# A minibinder on the strands of an Alistipes DUF4251 protein

The binder covers a stretch of β-strands and neighbouring loops on a DUF4251 domain-containing protein from Alistipes. This surface is rich in tyrosines and aliphatic side chains, with scattered charges and exposed backbone groups available for hydrogen bonding.

Target sequence: MKHLYLILVATMIALSAAAQAPEDESTMTREQREQHHEQRVEERAVRHQNELKYMDSVVLSRNYKFVPNSFQQEPAGNMHQIYSVLYFLSMRGDYIDIDMPYLVGEVPPYHLTIMNYITFDIQKYTAVQDEDGWTVSFMSNLYSTNTYTFTFKIYSITREAVLTLASQMYPTVTYNGTVQAIY

Starting binder: QTARERKKDMLRDMIRRLRAKLEEMKGPIPLRDVPRDDNYDPEVAERFRAMQRAQLEASLALAQAMLEALQ

Folding the sequences together gives this model.
């Protein structure tokens, strides 16, 4: 009984500290509040660095998946929401795998379709790091007469990304979404 | 694992995905959870899909030949 009581008390103290840290500073001494604040600042800084390192690993692996949640035709087309999580663009080392909504046509009105390809044709792949993430660019002739330019802007902290898909045959389409590792 | 074995594994994965896409293309165009608007034209969509099917078939044949050459 005495050992169970000590274990229960230690568990309650740990749960209370975790539960009280964000919401119950009024019971703390000034010194405790200052240490609690410093610990939270340090914890945020560690999480920030971990998020940056995670995305660095993801981009540098060249093994990642973009999941779109909206898209529009540039410069001022309507924003189309994407509610399905089944659409994607995956970079898989030497090949890309694409299954995304797309807009085609030479003149308005442009037509909704699906861009659905797998190809080894990855040209001039570049990945450039900046303060808030990565810019990744490459080209592909997903089909023989049209060269597509893919440009990702990836925001490491939020894992958000903007994909711009440009070609001479079709108007530019911009996707918003997220980037994740392929496991 | 050798570089040759890693390339064979990559090609097997790619072939599996290619076959899955070609199988899906036997059915209707899957505009899953994207609202069709007045600009949806099934003839345009089917022409674009036909080009994609041809490319997927070409990619499958290439990946199969590459895998066979490594065995």
């Amino acid at each position: 009984m005495k050992h169970l009581y000590l274990i229960l008390v230690a568990t309650m103290i740990a749960l209370s500290a975790a539960a009280q840290a964000p919401e119950d500073e009024s019971t703390m001494t000034r010194e405790q509040r200052e240490q609690h604040h410093e610990q939270r600042v340090e914890e945020r800084a560690v999480r920030h660095q971990n998020e940056l390192k995670y995305m660095d690993s993801v981009v540098l692996s060249r093994n990642y998946k973009f999941v779109p949640n909206s898209f529009q035709q540039e410069p001022a087309g309507n924003m189309h929401q994407i509610y399905s999580v089944l659409y994607f663009l995956s970079m898989r080392g030497d090949y890309i795998d694409i299954d995304m909504p797309y807009l085609v046509g030479e003149v308005p009105p442009y037509h909704l379709t699906i861009m659905n390809y797998i190809t080894f044709d990855i040209q001039k792949y570049t990945a450039v790091q900046d303060e808030d993430g990565w810019t990744v660019s490459f080209m592909s002739n997903l089909y023989s007469t049209n060269t597509y330019t893919f440009t990702f802007k990836i925001y490491s902290i939020t894992r958000e990304a903007v994909l711009t898909l440009a070609s001479q045959m079709y108007p530019t389409v911009t996707y918003n979404g997220t980037v994740q590792a392929i496991y | 694992q050798t570089a040759r074995e890693r390339k064979k594994d990559m090609l097997r994965d790619m072939i599996r995905r290619l076959r899955a896409k070609l199988e899906e293309m036997k059915g209707p165009i899957p505009l899953r959870d994207v609202p069709r608007d007045d600009n949806y034209d099934p003839e345009v969509a089917e022409r674009f899909r036909a080009m994609q099917r041809a490319q997927l078939e070409a990619s499958l044949a290439l990946a199969q030949a590459m895998l066979e050459a490594l065995q």

The 71-residue binder has two helices joined by a loop. Helix 1 lies over target Y95, I118 and F120, the loop reaches target Y83 and Y87, and helix 2 follows the target strand around I114. All structures and binding outcomes here come from computer prediction rather than experiment. Each mutant is compared with the parent, the best design up to that point.

## M14→A, R32→K and D33→H

Binder M14 rests against target Y95, I118 and F120. In the binder loop, R32 meets target L86 and Y87 and pairs with D99, while D33 touches target Y83 and S84. By the model, the mutant is far more likely to bind, and it becomes the parent.

A14 still reaches target Y95 and F120, and binder R17 gains a hydrogen bond to Y95. K32 loses the salt bridge, and H33 keeps the aspartate's contacts. Alanine may let helix 1 settle more closely, though no swap is tested alone.

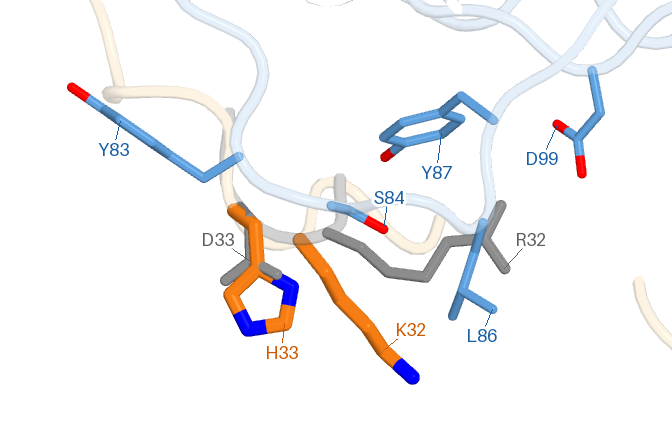
D33→H and R32→K beside target Y83, S84, Y87 and D99, with old side chains gray, new ones orange and target residues blue. Throughout, dashed lines are the polar contacts of just the one model drawn; some don't hold up in repeat predictions, and the text doesn't count them.

## M10→L and V34→I

Binder M10 touches target D94 and Y95, and V34 sits among target F71, I82, Y87 and P101. The modelled likelihood of binding hardly moves, so the parent stays.

L10 keeps the same neighbours, while I34 exchanges target F71 and I82 for L112. Both sites seem to accept a similar hydrophobic side chain.

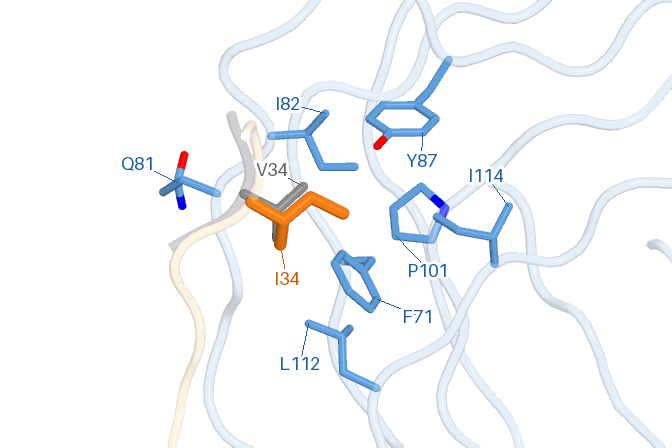
V34→I among target F71, I82, Y87, P101 and L112.

## L18→Q and F48→L

On helix 1, L18 leans against target I118. On helix 2, F48 spans target Y102, V104, T113 and Y143. The model finds this mutant less likely to bind, and it is set aside.

L48 reaches only target T113, and Q18 puts a polar amide beside the nonpolar I118. Either could weaken hydrophobic packing.

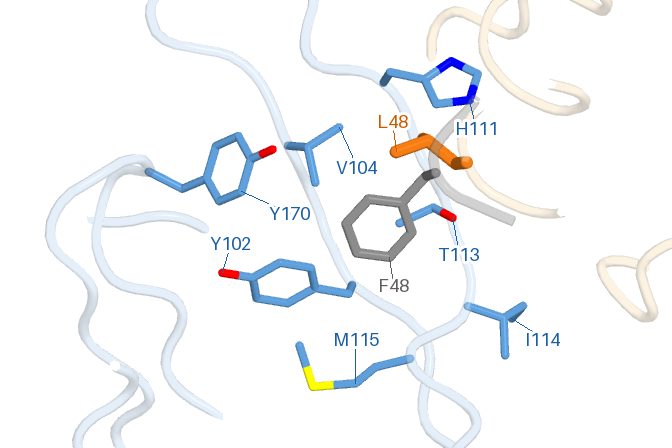
F48→L near target Y102, V104 and T113.

## L11→Y and L31→V

Binder L11 contacts target F120, and loop residue L31 lies against target L112 and I114. Binding is predicted to be about as likely as before, and neither swap is kept.

Y11 still meets F120, but the shorter V31 has no lasting contact. Binder P35 now touches target L112, which may compensate.

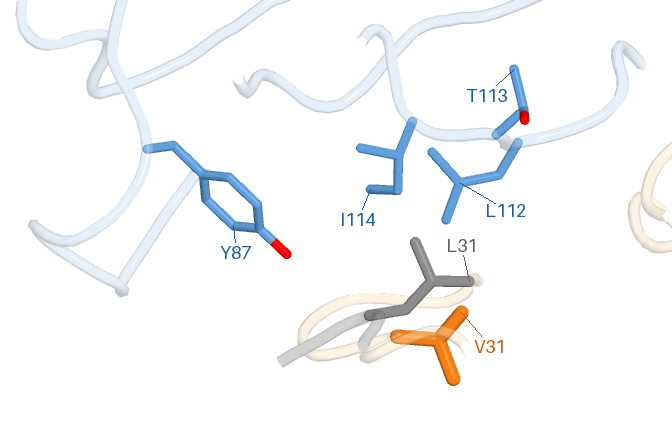
L31→V beside target Y87, L112 and I114.

## H33→G, N39→D and F48→M

Binder H33 touches target Y83 and S84, N39 meets target P109, Y110 and H111, and F48 covers the patch around target V104. The model sees little difference, leaving the parent in place.

G33 preserves a backbone hydrogen bond to target Y83, which needs no side chain, and D39 makes one to target L112. M48 retains most of the ring's partners, so flexible methionine appears an adequate substitute.

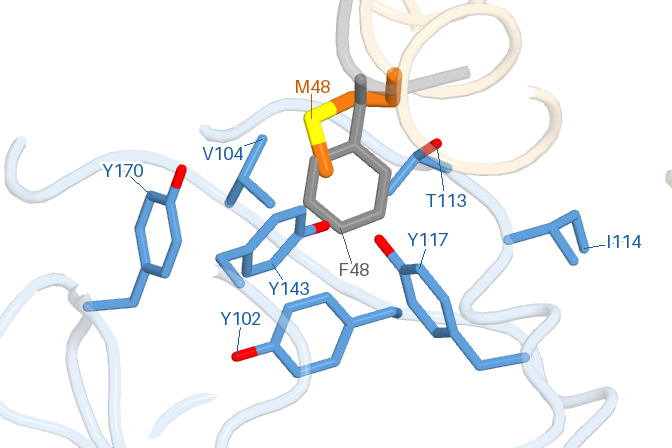
F48→M with target Y102, V104, T113 and Y143.

## K32→R and L56→N

The backbone of binder K32 bonds to target Y87, and L56 on helix 2 rests against target Y117. This mutant is more likely to bind, by the model, and both swaps carry forward.

N56 stays against Y117 and adds hydrogen bonds to the target backbone at N116 and I118. An amide can both donate and accept, which suits an exposed strand. R32 also recovers its salt bridge to target D99, so either swap may account for the gain.

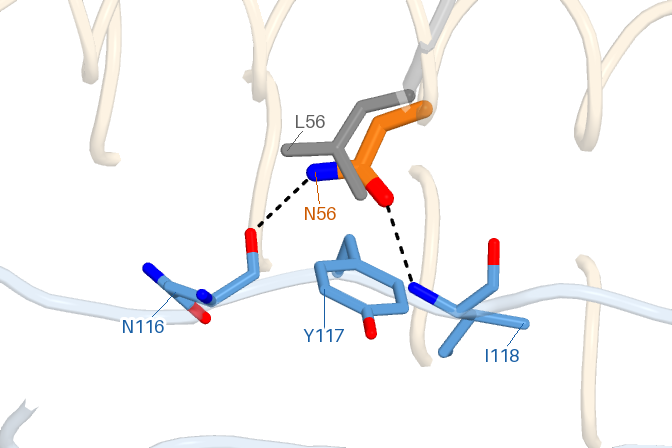
L56→N alongside target N116, Y117 and I118.

## F48→M and Q55→N

In this parent, F48 contacts target V104, T113 and Y170. Binder Q55 touches target Y117 and bonds to the backbone of Y143. The predicted chance of binding is much the same, and the parent stands.

M48 keeps only T113, and the shorter N55 merely brushes the surface. The contacts do not explain why these losses cost so little.

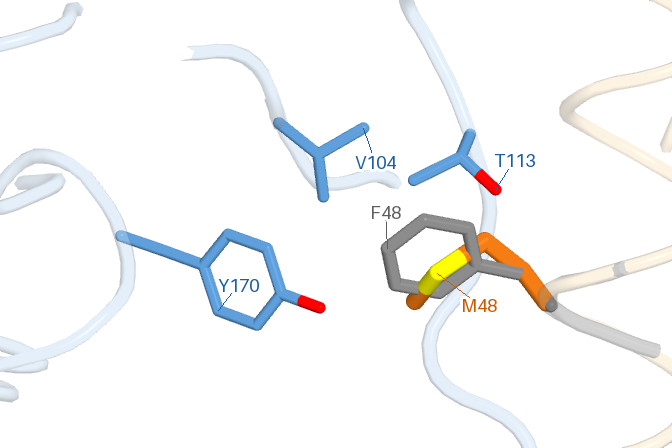
F48→M facing target V104, T113 and Y170.

## H33→Y and M66→W

Binder H33 now bonds to target D99 and touches I114 and N116, while M66, near the end of helix 2, meets target F120. In the model, binding becomes neither more nor less likely, so the swaps are dropped.

Y33 only grazes the target, and W66 stays on F120. New contacts elsewhere, including a salt bridge from binder K7 to target D94, may offset the loss in the loop.

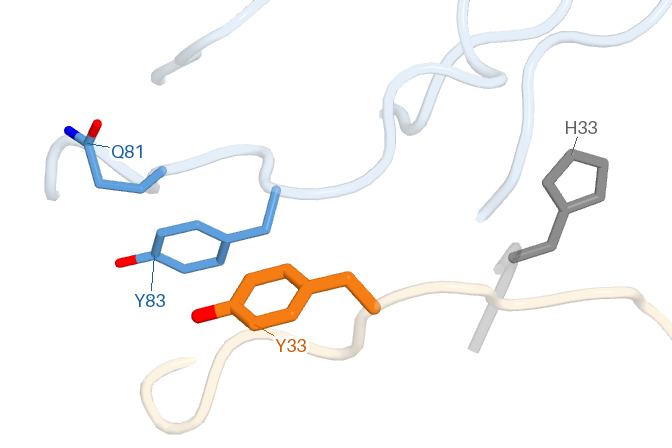
H33→Y near target Q81 and Y83, with the old binder superimposed on the new pose.

## A14→W and M51→I

Binder A14 faces target Y95 and F120, and M51 on helix 2 touches target Y143. The resulting mutant is far less likely to bind, according to the model, and is discarded.

W14 adds target D94, but binder M10 loses target Y95 and binder L11 loses target F120. I51 shifts to target L142. The bulky indole plausibly props helix 1 away from the surface. That fits the earlier gain with alanine, although I51 may contribute.

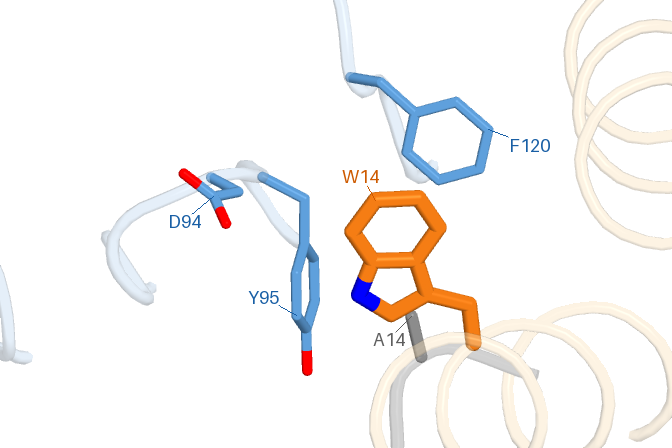
A14→W beside target D94, Y95 and F120.

## L18→V, K21→M and L62→K

Binder L18 and L62 touch target I118 and F120, respectively. K21 on helix 1 forms a salt bridge with target D97 and hydrogen bonds to N116 and the I98 backbone. The model rates mutant and parent about equally likely to bind, and the parent remains.

V18 scarcely reaches I118, M21 gives up the polar bonds, and K62 still contacts F120. Binder R17 takes over the pairing with D97, which may cushion the loss of lysine.

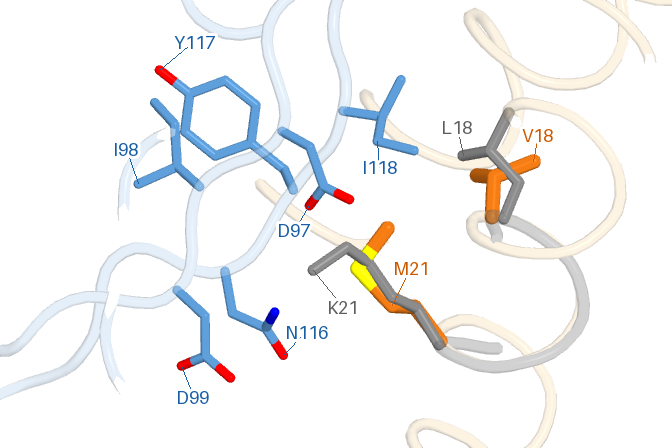
K21→M and L18→V with target D97, I98, N116 and I118.

## P35→K and Q52→N

Loop residue P35 sits against target L112, and Q52 on helix 2 bonds to the target backbone at I114 and N116. The computed likelihood of binding holds steady, and neither swap is adopted.

K35 makes only glancing contact. N52 keeps those backbone bonds and adds a hydrogen bond to target Y143, suggesting that either amide length serves here.

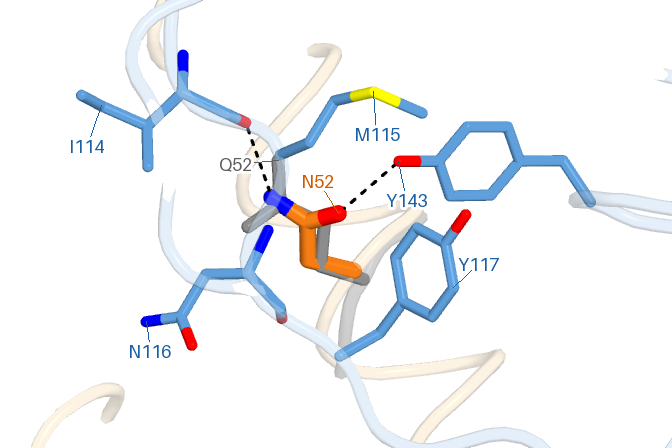
Q52→N beside target I114, N116 and Y143.

## H33→G and F48→W

The parent's H33 bonds to target D99, and its F48 lies over target V104, T113 and Y170. With these swaps the model finds binding more likely, making this the new parent.

W48 extends to target Y102, M115 and L142 and hydrogen-bonds to the I114 backbone. G33 restores the backbone bond to target Y83, while binder R32 loses its salt bridge. The indole's broad face and NH donor offer a plausible explanation, but glycine's share is not separated.

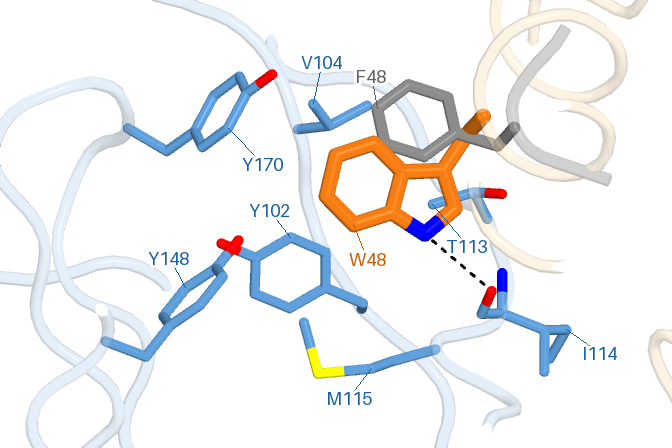
F48→W among target Y102, V104, T113, I114, M115 and Y170.

## L18→F and R32→H

Binder L18 touches target I118, and the backbone of R32 bonds to target Y87. Binding becomes less likely in the model, so the parent is retained.

F18 spreads onto target Y95 and F120, while binder A14 loses F120 and W48 loses its hydrogen bond. H32 is left with only faint contact. The new ring may disturb the seating of helix 1, or the loop may lose an anchor.

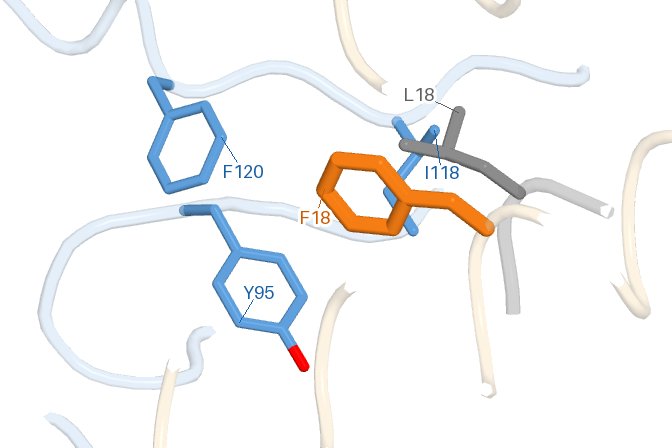
L18→F near target Y95, I118 and F120.

## L18→I and A54→E

Binder L18 again starts against target I118, and A54 on helix 2 touches target Y143. By the model, the prospects of binding are essentially unchanged, and the parent is kept.

I18 preserves the contact, whereas E54 finds no steady partner. Isoleucine seems a fair match for leucine, and position 54 looks peripheral.

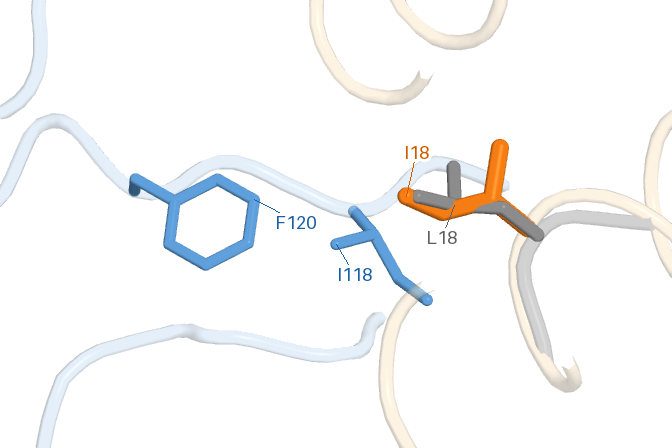
L18→I beside target I118 and F120.

## R17→D, L18→F and R32→W

Binder R17 bonds to target Y95 but lies near the like-charged R92. Binder L18 meets target I118, and R32 makes its backbone bond to target Y87. The model judges this mutant less likely to bind, and it is not carried forward.

D17 forms a salt bridge with target R92, and W32 keeps the backbone bond. F18 again spreads onto target Y95 and F120, while binder M10 loses Y95. Crowding by phenylalanine could explain both F18 results, although each mutant also replaces R32.

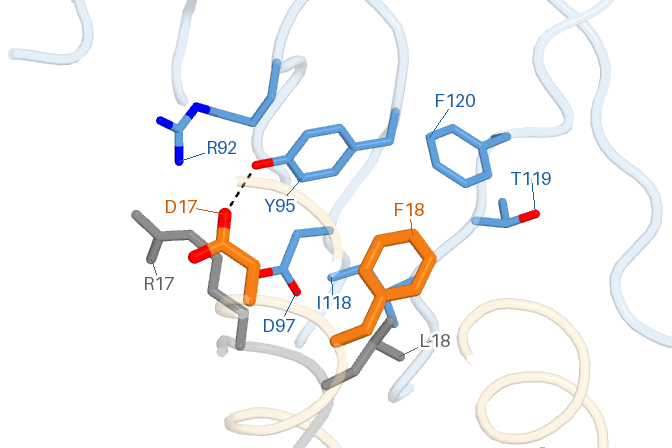
R17→D and L18→F with target R92, Y95, I118 and F120.

## What this surface asks of a binder

The best design carries M14→A, D33→G, F48→W and L56→N. By the model, it is far more likely to bind than the start, and its interface is predicted with confidence.

Final sequence: QTARERKKDMLRDAIRRLRAKLEEMKGPIPLRGVPRDDNYDPEVAERWRAMQRAQNEASLALAQAMLEALQ

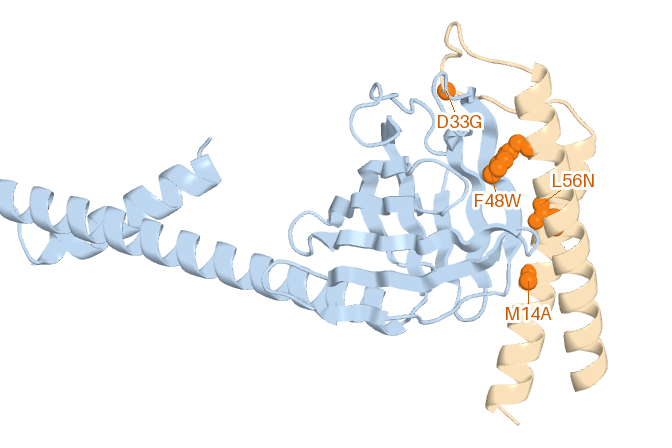
The whole final complex, with the target pale blue, the binder pale orange and side chains that differ from the start as orange spheres.

Because the swaps come in groups, preferences at single positions remain inferences. On helix 1, over target Y95, I118 and F120, the predictions favor a small residue at binder position 14 and a moderate aliphatic one at 18. Mutants with W14, F18 or Q18 fare worse, even where the new side chain touches more of the target.

On helix 2, they favor tryptophan at 48, covering the hydrophobic patch around target V104 and bonding to the backbone. Methionine performs about as well as phenylalanine there, while leucine appears in a poorer mutant. Amides at binder positions 52 and 56 suit the exposed target backbone from I114 to I118.

The loop holds target Y83 and Y87 largely through its backbone, with glycine sufficient at binder position 33 and valine or isoleucine providing hydrophobic contact at 34. The better designs have arginine or lysine at 32, though the salt bridge to target D99 appears dispensable. Overall, the predictions favor little bulk beneath helix 1, and a broad aromatic ring with backbone-binding amides along helix 2.